A glutamine on one helix of the target, an ABM domain-containing protein from Nitrospiraceae, is hydrogen-bonded by both chains of the starting antibody Fv. Around it lie exposed leucines and charged side chains. Every structure and binding effect here is computed and would need testing by experiment.

Target: MIYAVARMTIPFKKLDEAVEILSSVTQRTRVESGCVGCNVYRDVDSKNAVMIEEIWKNEKDLERHLRSDDYQKVLLVAEMASAPPEIRFYTVLRTTGVETVEKARTAGEEEKNT

Starting Fv: VH: EVQLQESGPSLVKPSQTLSLTCSVTGDSITFALASWIRKFPGNKLEYMGYIDPFGIIFYHPSLKSRISITRDTSKNQYYLQLNSVTTEDTATYYCARGFNQYWGQGTSVTVSS VL: DIVLTQSPATLSVTPGDSVSLSCRASQSVEFFLHWYQQKSHESPRLLIKYASTLESGIPSRFSGSGSGTDFTLSINSVETEDFGMYFCQQLFSQVPTFGGGTKLEIK

Predicted complex (target, then binder):
């Protein structure tokens, strides 16, 4: 599983355009083979920052996406940015859920009861 | 303000290579997207290709065998080469920033004996 | 290749008239369509981006509408400075393409 992130700082006057383009891209990307999820986020503390989050089943499906017309639109938005985009790919070896939180909180209660 | 200026020969002989330079002022071309477009006699526009922010190049399929787009970020310049030109390559050549947000003035090139 | 068909090829009008220029795509380009104006001896100028967004510095008499395959550039009350060529461009595919243009000329 590959976790892909692109973070961009967009001038305010171009921000609405950037968000509209990225929203269109995420809608199409979600239905691509091998896409587990695709979302666009805005940074509450940096109002001109936008981030695309993509989750891919494997590297092969990600590479096909990176060569696609849709990824070209991500590059179009990246060209609007005031600084080079921050693009990162993480290989995910293991995923855990809420049980990780439960385990940590239960362990803390056991220490205090001792 | 971003400004683009094309330069190169106005006359090229058939079978030669057309070489054009696009000089950019007002912003760095590092991580910028640039396009080459030409306008034929009769007002037809052709998108020739572009270089993306990472330096990856995309060409119009009809030109792929004879076109080259490159850049030199230290000089803030883009370059176009078109090999084996014919009279059908007579056109006004433009460079543009982004997907055609900022255009150069254009340079007229005639291919003739 | 995505083909853009512009109509009419030539449109003759009197200043003060309102006009509409058509651009039709051979397949959906969603909203990824730009409109340009090019006057004699000038470079193209971006008027409308992404089907309907007016570019900064362009007069409000220009507007764009449409999505998918059918797009319209409207000019409300044509002024003498508006005569020239108008092109549409799709940016949906990896290699953008242009329409054949509409010439707006004085009647």
């Amino acid at each position: 599983m590959i976790y892909a992130v692109a973070r961009m700082t967009i001038p305010f006057k171009k921000l609405d355009e950037a968000v509209e383009i990225l929203s269109s891209v995420t809608q199409r990307t979600r239905v691509e083979s091998g896409c587990v999820g695709c979302n666009v986020y805005r940074d509450v503390d940096s109002k001109n920052a936008v981030m695309i989050e993509e989750i891919w089943k494997n590297e092969k499906d990600l590479e096909r996406h990176l060569r696609s017309d849709d990824y070209q639109k991500v590059l179009l938005v990246a060209e609007m940015a005031s600084a080079p985009p921050e693009i990162r790919f993480y290989t995910v070896l293991r995923t855990t859920g809420v049980e990780t939180v439960e385990k940590a909180r239960t362990a803390g209660e056991e220490e205090k009861n001792t | 303000e971003v400004q683009l200026q094309e330069s190169g020969p106005s006359l090229v002989k058939p079978s030669q290579t057309l070489s054009l330079t696009c000089s950019v002022t007002g912003d760095s071309i590092t991580f910028a997207l640039a396009s080459w477009i030409r306008k034929f006699p009769g007002n037809k526009l052709e998108y020739m290709g572009y270089i993306d922010p990472f330096g990856i190049i995309f060409y119009h399929p009809s030109l792929k065998s004879r076109i080259s787009i490159t850049r030199d970020t230290s000089k803030n310049q883009y370059y176009l080469q078109l090999n084996s030109v014919t009279t059908e390559d007579t056109a006004t050549y433009y460079c543009a920033r982004g997907f055609n947000q900022y255009w150069g003035q254009g340079t007229s090139v005639t291919v003739s004996s | 290749d995505i083909v853009l068909t512009q109509s009419p090829a030539t449109l003759s009008v009197t200043p003060g008239d309102s006009v509409s220029l058509s651009c039709r795509a051979s397949q959906s380009v969603e909203f990824f369509l730009h409109w340009y104006q090019q006057k004699s001896h000038e470079s193209p100028r971006l008027l409308i981006k992404y089907a309907s967004t007016l570019e900064s510095g362009i007069p409000s008499r220009f507007s764009g509408s449409g999505s998918g395959t059918d797009f319209t550039l409207s000019i409300n009350s044509v002024e003498t400075e508006d005569f020239g060529m108008y092109f549409c461009q799709q940016l949906f595919s990896q290699v953008p393409t242009f329409g054949g243009g509409t010439k707006l000329e004085i009647k």

Numbering runs sequentially along each chain. Binder residues are marked VH or VL, and each trial is compared with the parent sequence, the best design so far.

## Trial 1: three leucines and a ring

What follows from VH P53F and VL F31L+F92L+Q94L? The set is predicted to be strongly deleterious. In the parent, VL F31 lies against target E20, I21 and S24, and VL Q94 hydrogen-bonds to the backbone of target R67. Losing that ring and amide may matter, but the variant has no reliable pose to inspect.

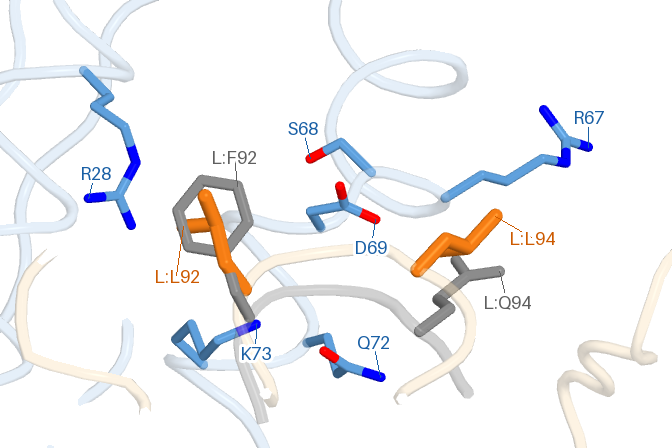
VL Q94L and F92L near target R28, R67, D69, Q72 and K73, with old side chains gray, new ones orange and target residues blue. Dashes in these pictures mark polar contacts in a single prediction; the text counts only contacts that most of the models share.

## Trial 2: four aromatics

How does VH F31L+Y50F with VL F32I+F92E fare? It is predicted to bind far worse. The edits remove rings that meet target P84, I21 and K73, plus the hydroxyl that bonds to target Q72. With the pose uncertain, no single loss can be blamed.

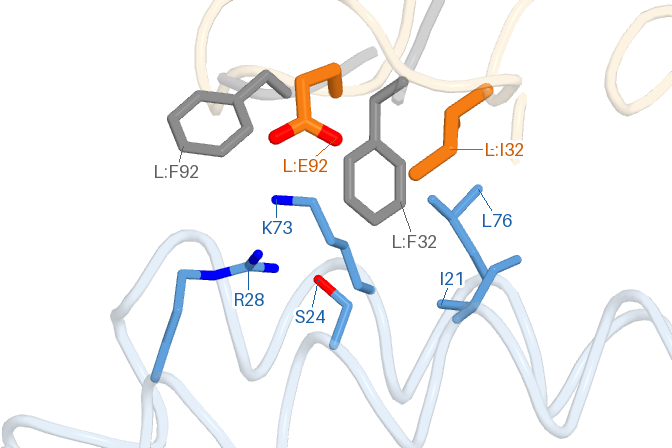
VL F32I and F92E beside target I21, R28 and K73.

## Trial 3: bulk and charge

What about VH F54W with VL E30K+K49H+F92Q? Worse binding is predicted. The parent's salt bridges join VL E30 to target R28 and framework VL K49 to target E17. Reversing one charge and largely removing the other plausibly hurts, though no dependable pose confirms it.

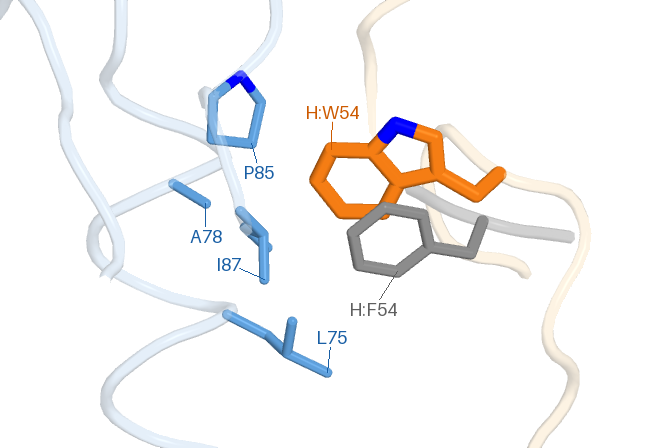
VH F54W, overlaid on the parent's pose, near target L75 and I87.

## Trial 4: two polar substitutes

Does VH Y50Q with VL E30T change much? The pair is predicted to be highly deleterious. Threonine cannot reproduce the salt bridge from VL E30 to target R28, and glutamine may miss target Q72. The placement is too uncertain to say which matters.

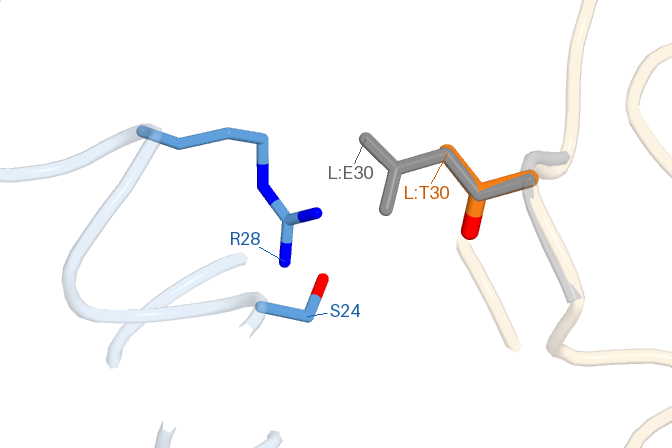
VL E30T, overlaid on the parent's pose, beside target S24 and R28.

## Trial 5: four positions turn more polar

Where does VH A32T with VL F31K+Y50Q+S93D lead? The variant is predicted to bind much worse. VL F31 and Y50 both cover target I21 in the parent, and flexible polar chains probably suit that hydrophobic spot poorly. This remains inference, as no convincing complex emerges.

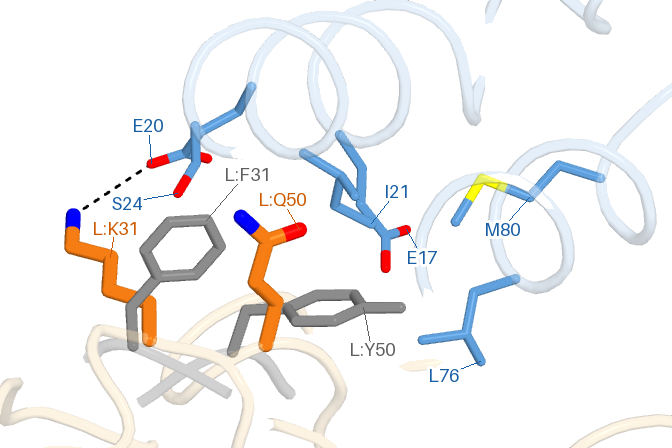
VL Y50Q and F31K around target E17, E20, I21 and S24.

## Trial 6: a hydroxyl and an arginine

What do VH F58Y and VL Q94R bring? Together they are predicted to be neutral. VL R94 gains a salt bridge to target D69 but loses a backbone hydrogen bond to target Q72, perhaps an even trade. VH 58 makes no lasting contact either way.

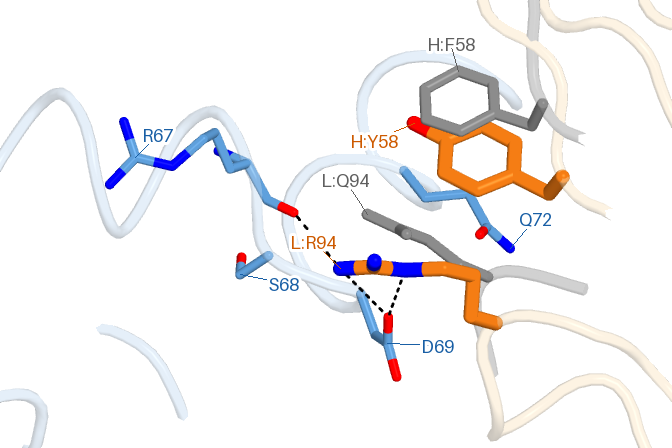
VL Q94R and VH F58Y with target R67, D69 and Q72.

## Trial 7: leucine to phenylalanine

What does VH L33F do alone? It is predicted to be strongly beneficial and enters the parent sequence. The leucine in CDR-H1 only grazes target E79. The phenylalanine packs against target Q72, L75, L76 and E79, and its backbone hydrogen-bonds to E79.

Nearby, VH F31 gains target A78 and P85, and VH P53 settles on target L75. The ring seems to fill an underpacked space along the helix, outweighing the lost salt bridge between VH R97 and target E79.

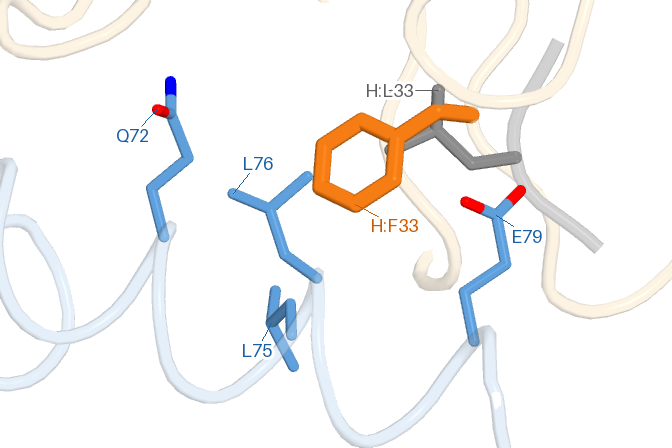
VH L33F against target Q72, L75, L76 and E79.

## Trial 8: tyrosine to serine

What happens with VH Y50S? The predicted effect is neutral, so tyrosine stays. Its hydrogen bond to target Q72 disappears while VL Q94 packs against that residue and target D69. The bond looks dispensable, which casts suspicion on VL E30T in trial 4, although the parent and the VH substitution differed there.

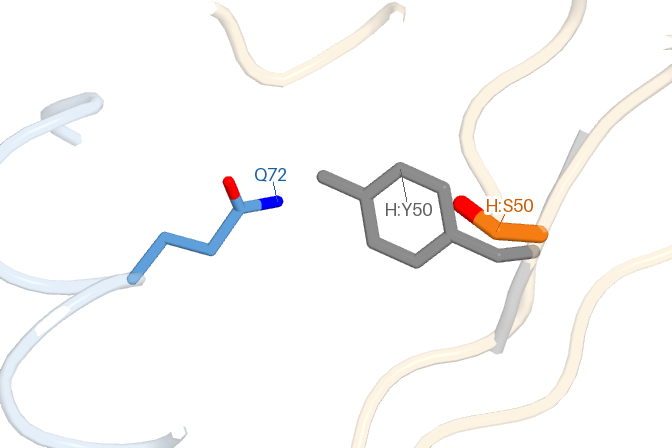
VH Y50S beside target Q72.

## Trial 9: two arginines

How does VL T53R+Q94R compare? It is predicted to bind better, and both edits carry forward. VL T53 hardly reaches target E17, whereas arginine packs on target D16 and E17, bonds to the D16 backbone and forms a salt bridge with target E20. VL R94 again pairs with target D69. Its neutral showing in trial 6 suggests that VL R53 contributes more, though neither is tested alone.

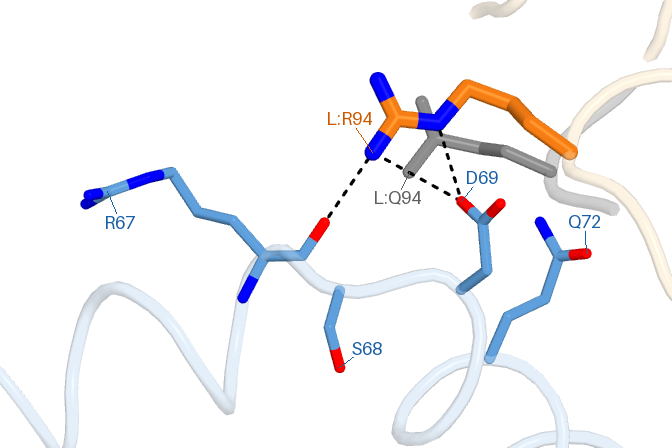
VL Q94R beside target R67, D69 and Q72.

## Trial 10: one larger, three smaller

What comes of VH F33W with VL E30S+F32N+K49G? A large deleterious effect is predicted. The parent's salt bridges to target R28 and E17 become impossible, and the VL ring on target I21 goes. Tryptophan might also crowd target L75 and L76, but without a trustworthy pose these causes cannot be separated.

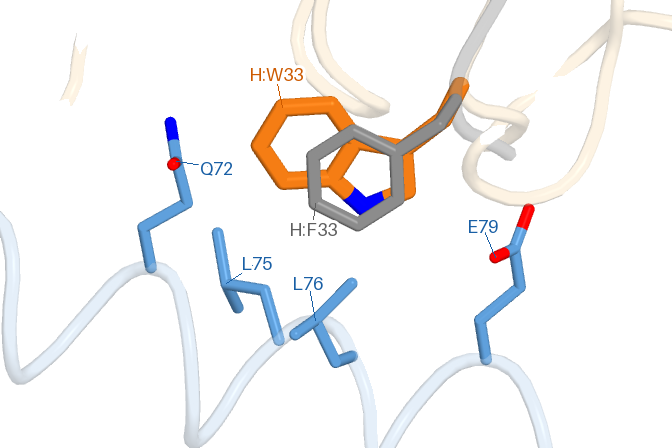
VH F33W, overlaid on the parent's pose, near target Q72, L75, L76 and E79.

## Trial 11: one carbon fewer

Does VH I56V register? It is predicted to be neutral and is not kept. Neither side chain in this CDR-H2 position holds a steady contact with the target, which probably explains the indifference.

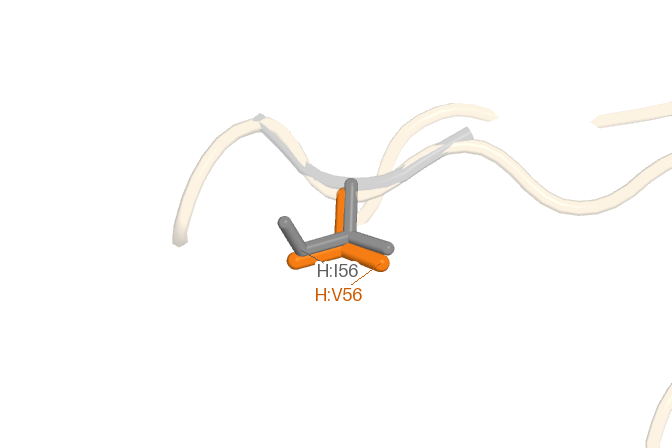
VH I56V, with no target residue close enough to draw.

## Trial 12: two reversions, two new edits

What if VH F31G+P53L accompanies VL R53T+R94Q? This combination is predicted to bind worse. The reversions give up salt bridges to target E20 and D69, and glycine abandons the packing on target A78 and P85. VH L53 extends to target A78 and E79, apparently too little to compensate.

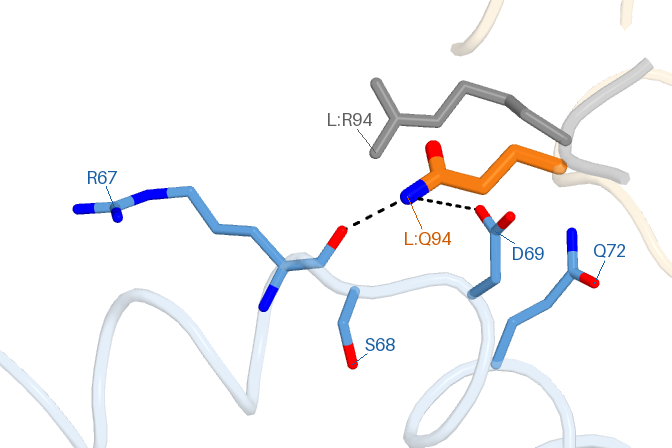
VL R94Q near target R67, D69 and Q72.

## Trial 13: smaller hydrophobes

What is the effect of VH I29V+F54L? Predicted binding is about the same, and the parent stands. VH 29 has no steady target contact, while VH L54 packs on target L75 as the phenylalanine does. An aromatic ring seems unnecessary there.

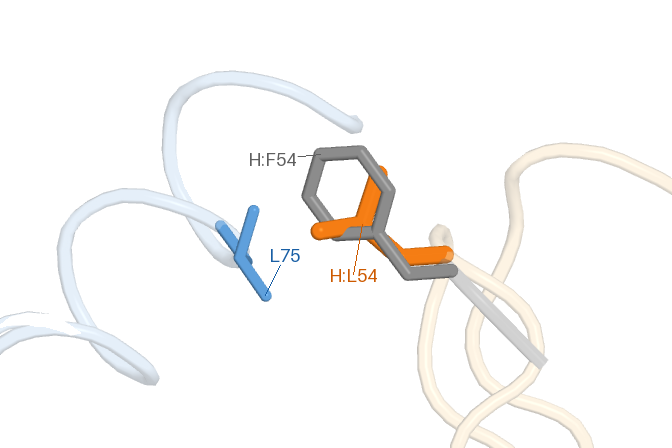
VH F54L against target L75.

## Trial 14: edits across four loops

How do VH F33Y+D52K and VL Y50E+L91I perform? They are predicted to bind far worse. Tyrosine could push a hydroxyl into the packing around target L75 and L76, and VL E50 would put an acid beside target E17. Both explanations are tentative because the pose is unresolved.

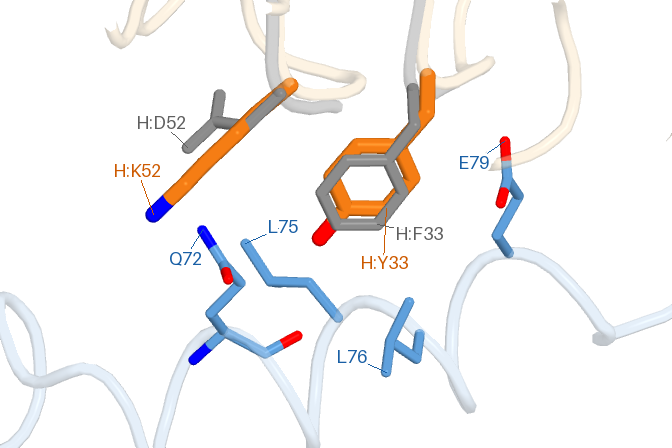
VH F33Y and D52K, overlaid on the parent's pose, near target Q72, L75, L76 and E79.

## Trial 15: glycine, tyrosine and two hydrophobes

What results from VH Y50G+F58Y with VL R53M+F92I? The group is predicted to be deleterious. VL M53 still touches target E17 but loses the salt bridge to E20. VL I92 keeps only its backbone bond to target K73, and VH G50 leaves target Q72. Given trials 8 and 9, the missing arginine is a reasonable suspect, though not isolated.

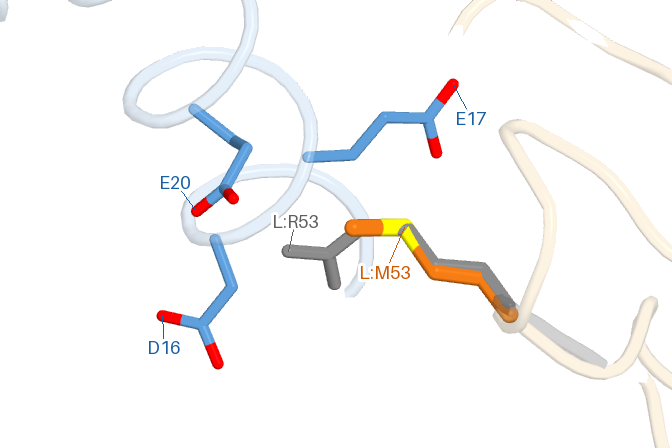
VL R53M near target D16, E17 and E20.

## Trial 16: two charges, a leucine and a proline

What about VH F54L with VL S52K+F92D+V95P? The set is predicted to be beneficial, and all four edits are kept. VL D92 trades packing on target K73 for salt bridges to both R28 and K73, retaining the backbone bond. VL K52 reaches target E20, which serine did not.

VH L54 stays on target L75, and VL P95 makes no steady contact. The new charge pairs are the likeliest explanation, although glutamate at VL 92 belonged to a losing set in trial 2.

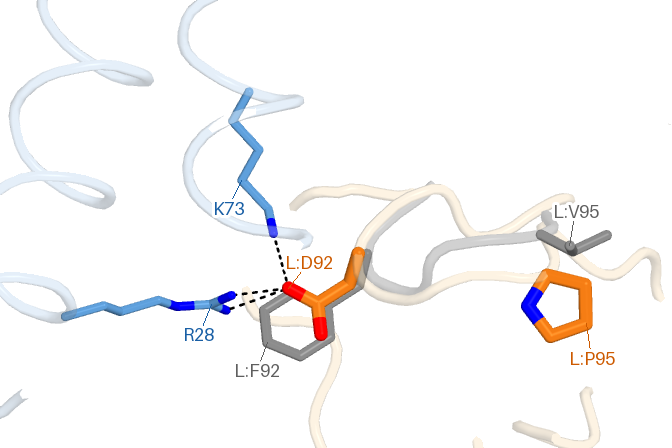
VL F92D and V95P with target R28 and K73.

## What the target asks of a binder

The best design carries VH L33F+F54L and VL S52K+T53R+F92D+Q94R+V95P. It is predicted to bind far better than the start, with a confidently modelled interface.

Final Fv: VH: EVQLQESGPSLVKPSQTLSLTCSVTGDSITFAFASWIRKFPGNKLEYMGYIDPLGIIFYHPSLKSRISITRDTSKNQYYLQLNSVTTEDTATYYCARGFNQYWGQGTSVTVSS VL: DIVLTQSPATLSVTPGDSVSLSCRASQSVEFFLHWYQQKSHESPRLLIKYAKRLESGIPSRFSGSGSGTDFTLSINSVETEDFGMYFCQQLDSRPPTFGGGTKLEIK

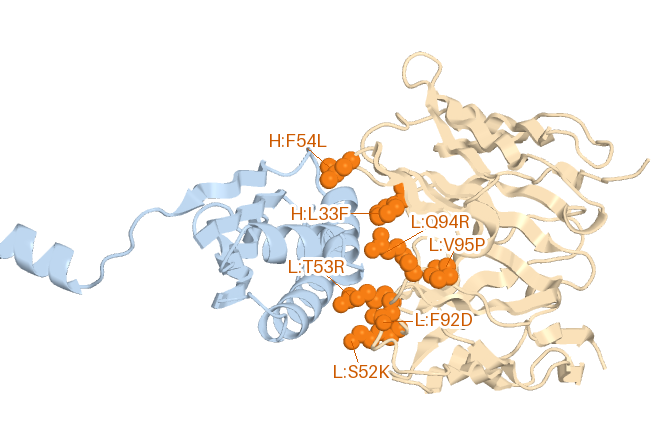
The final complex, with the target pale blue, the binder pale orange and side chains changed from the start as orange spheres.

The predictions most clearly favor phenylalanine at VH 33, against target L75 and L76. The final design also keeps aromatics at VL 31, 32 and 50 over target I21, and at VH 31 by target P84 and P85. Leucine suffices at VH 54, while VH 50 and 56 tolerate a smaller residue.

Around this packing, the predictions favor matched charges: bases at VL 49, 52 and 53 for target E17 and E20, arginine at VL 94 for target D69, and acids at VL 30 and 92 for target R28 and K73. They argue against removing or reversing those charges, stripping the rings from target I21, or enlarging VH F33, though these warnings all rest on edits made in groups.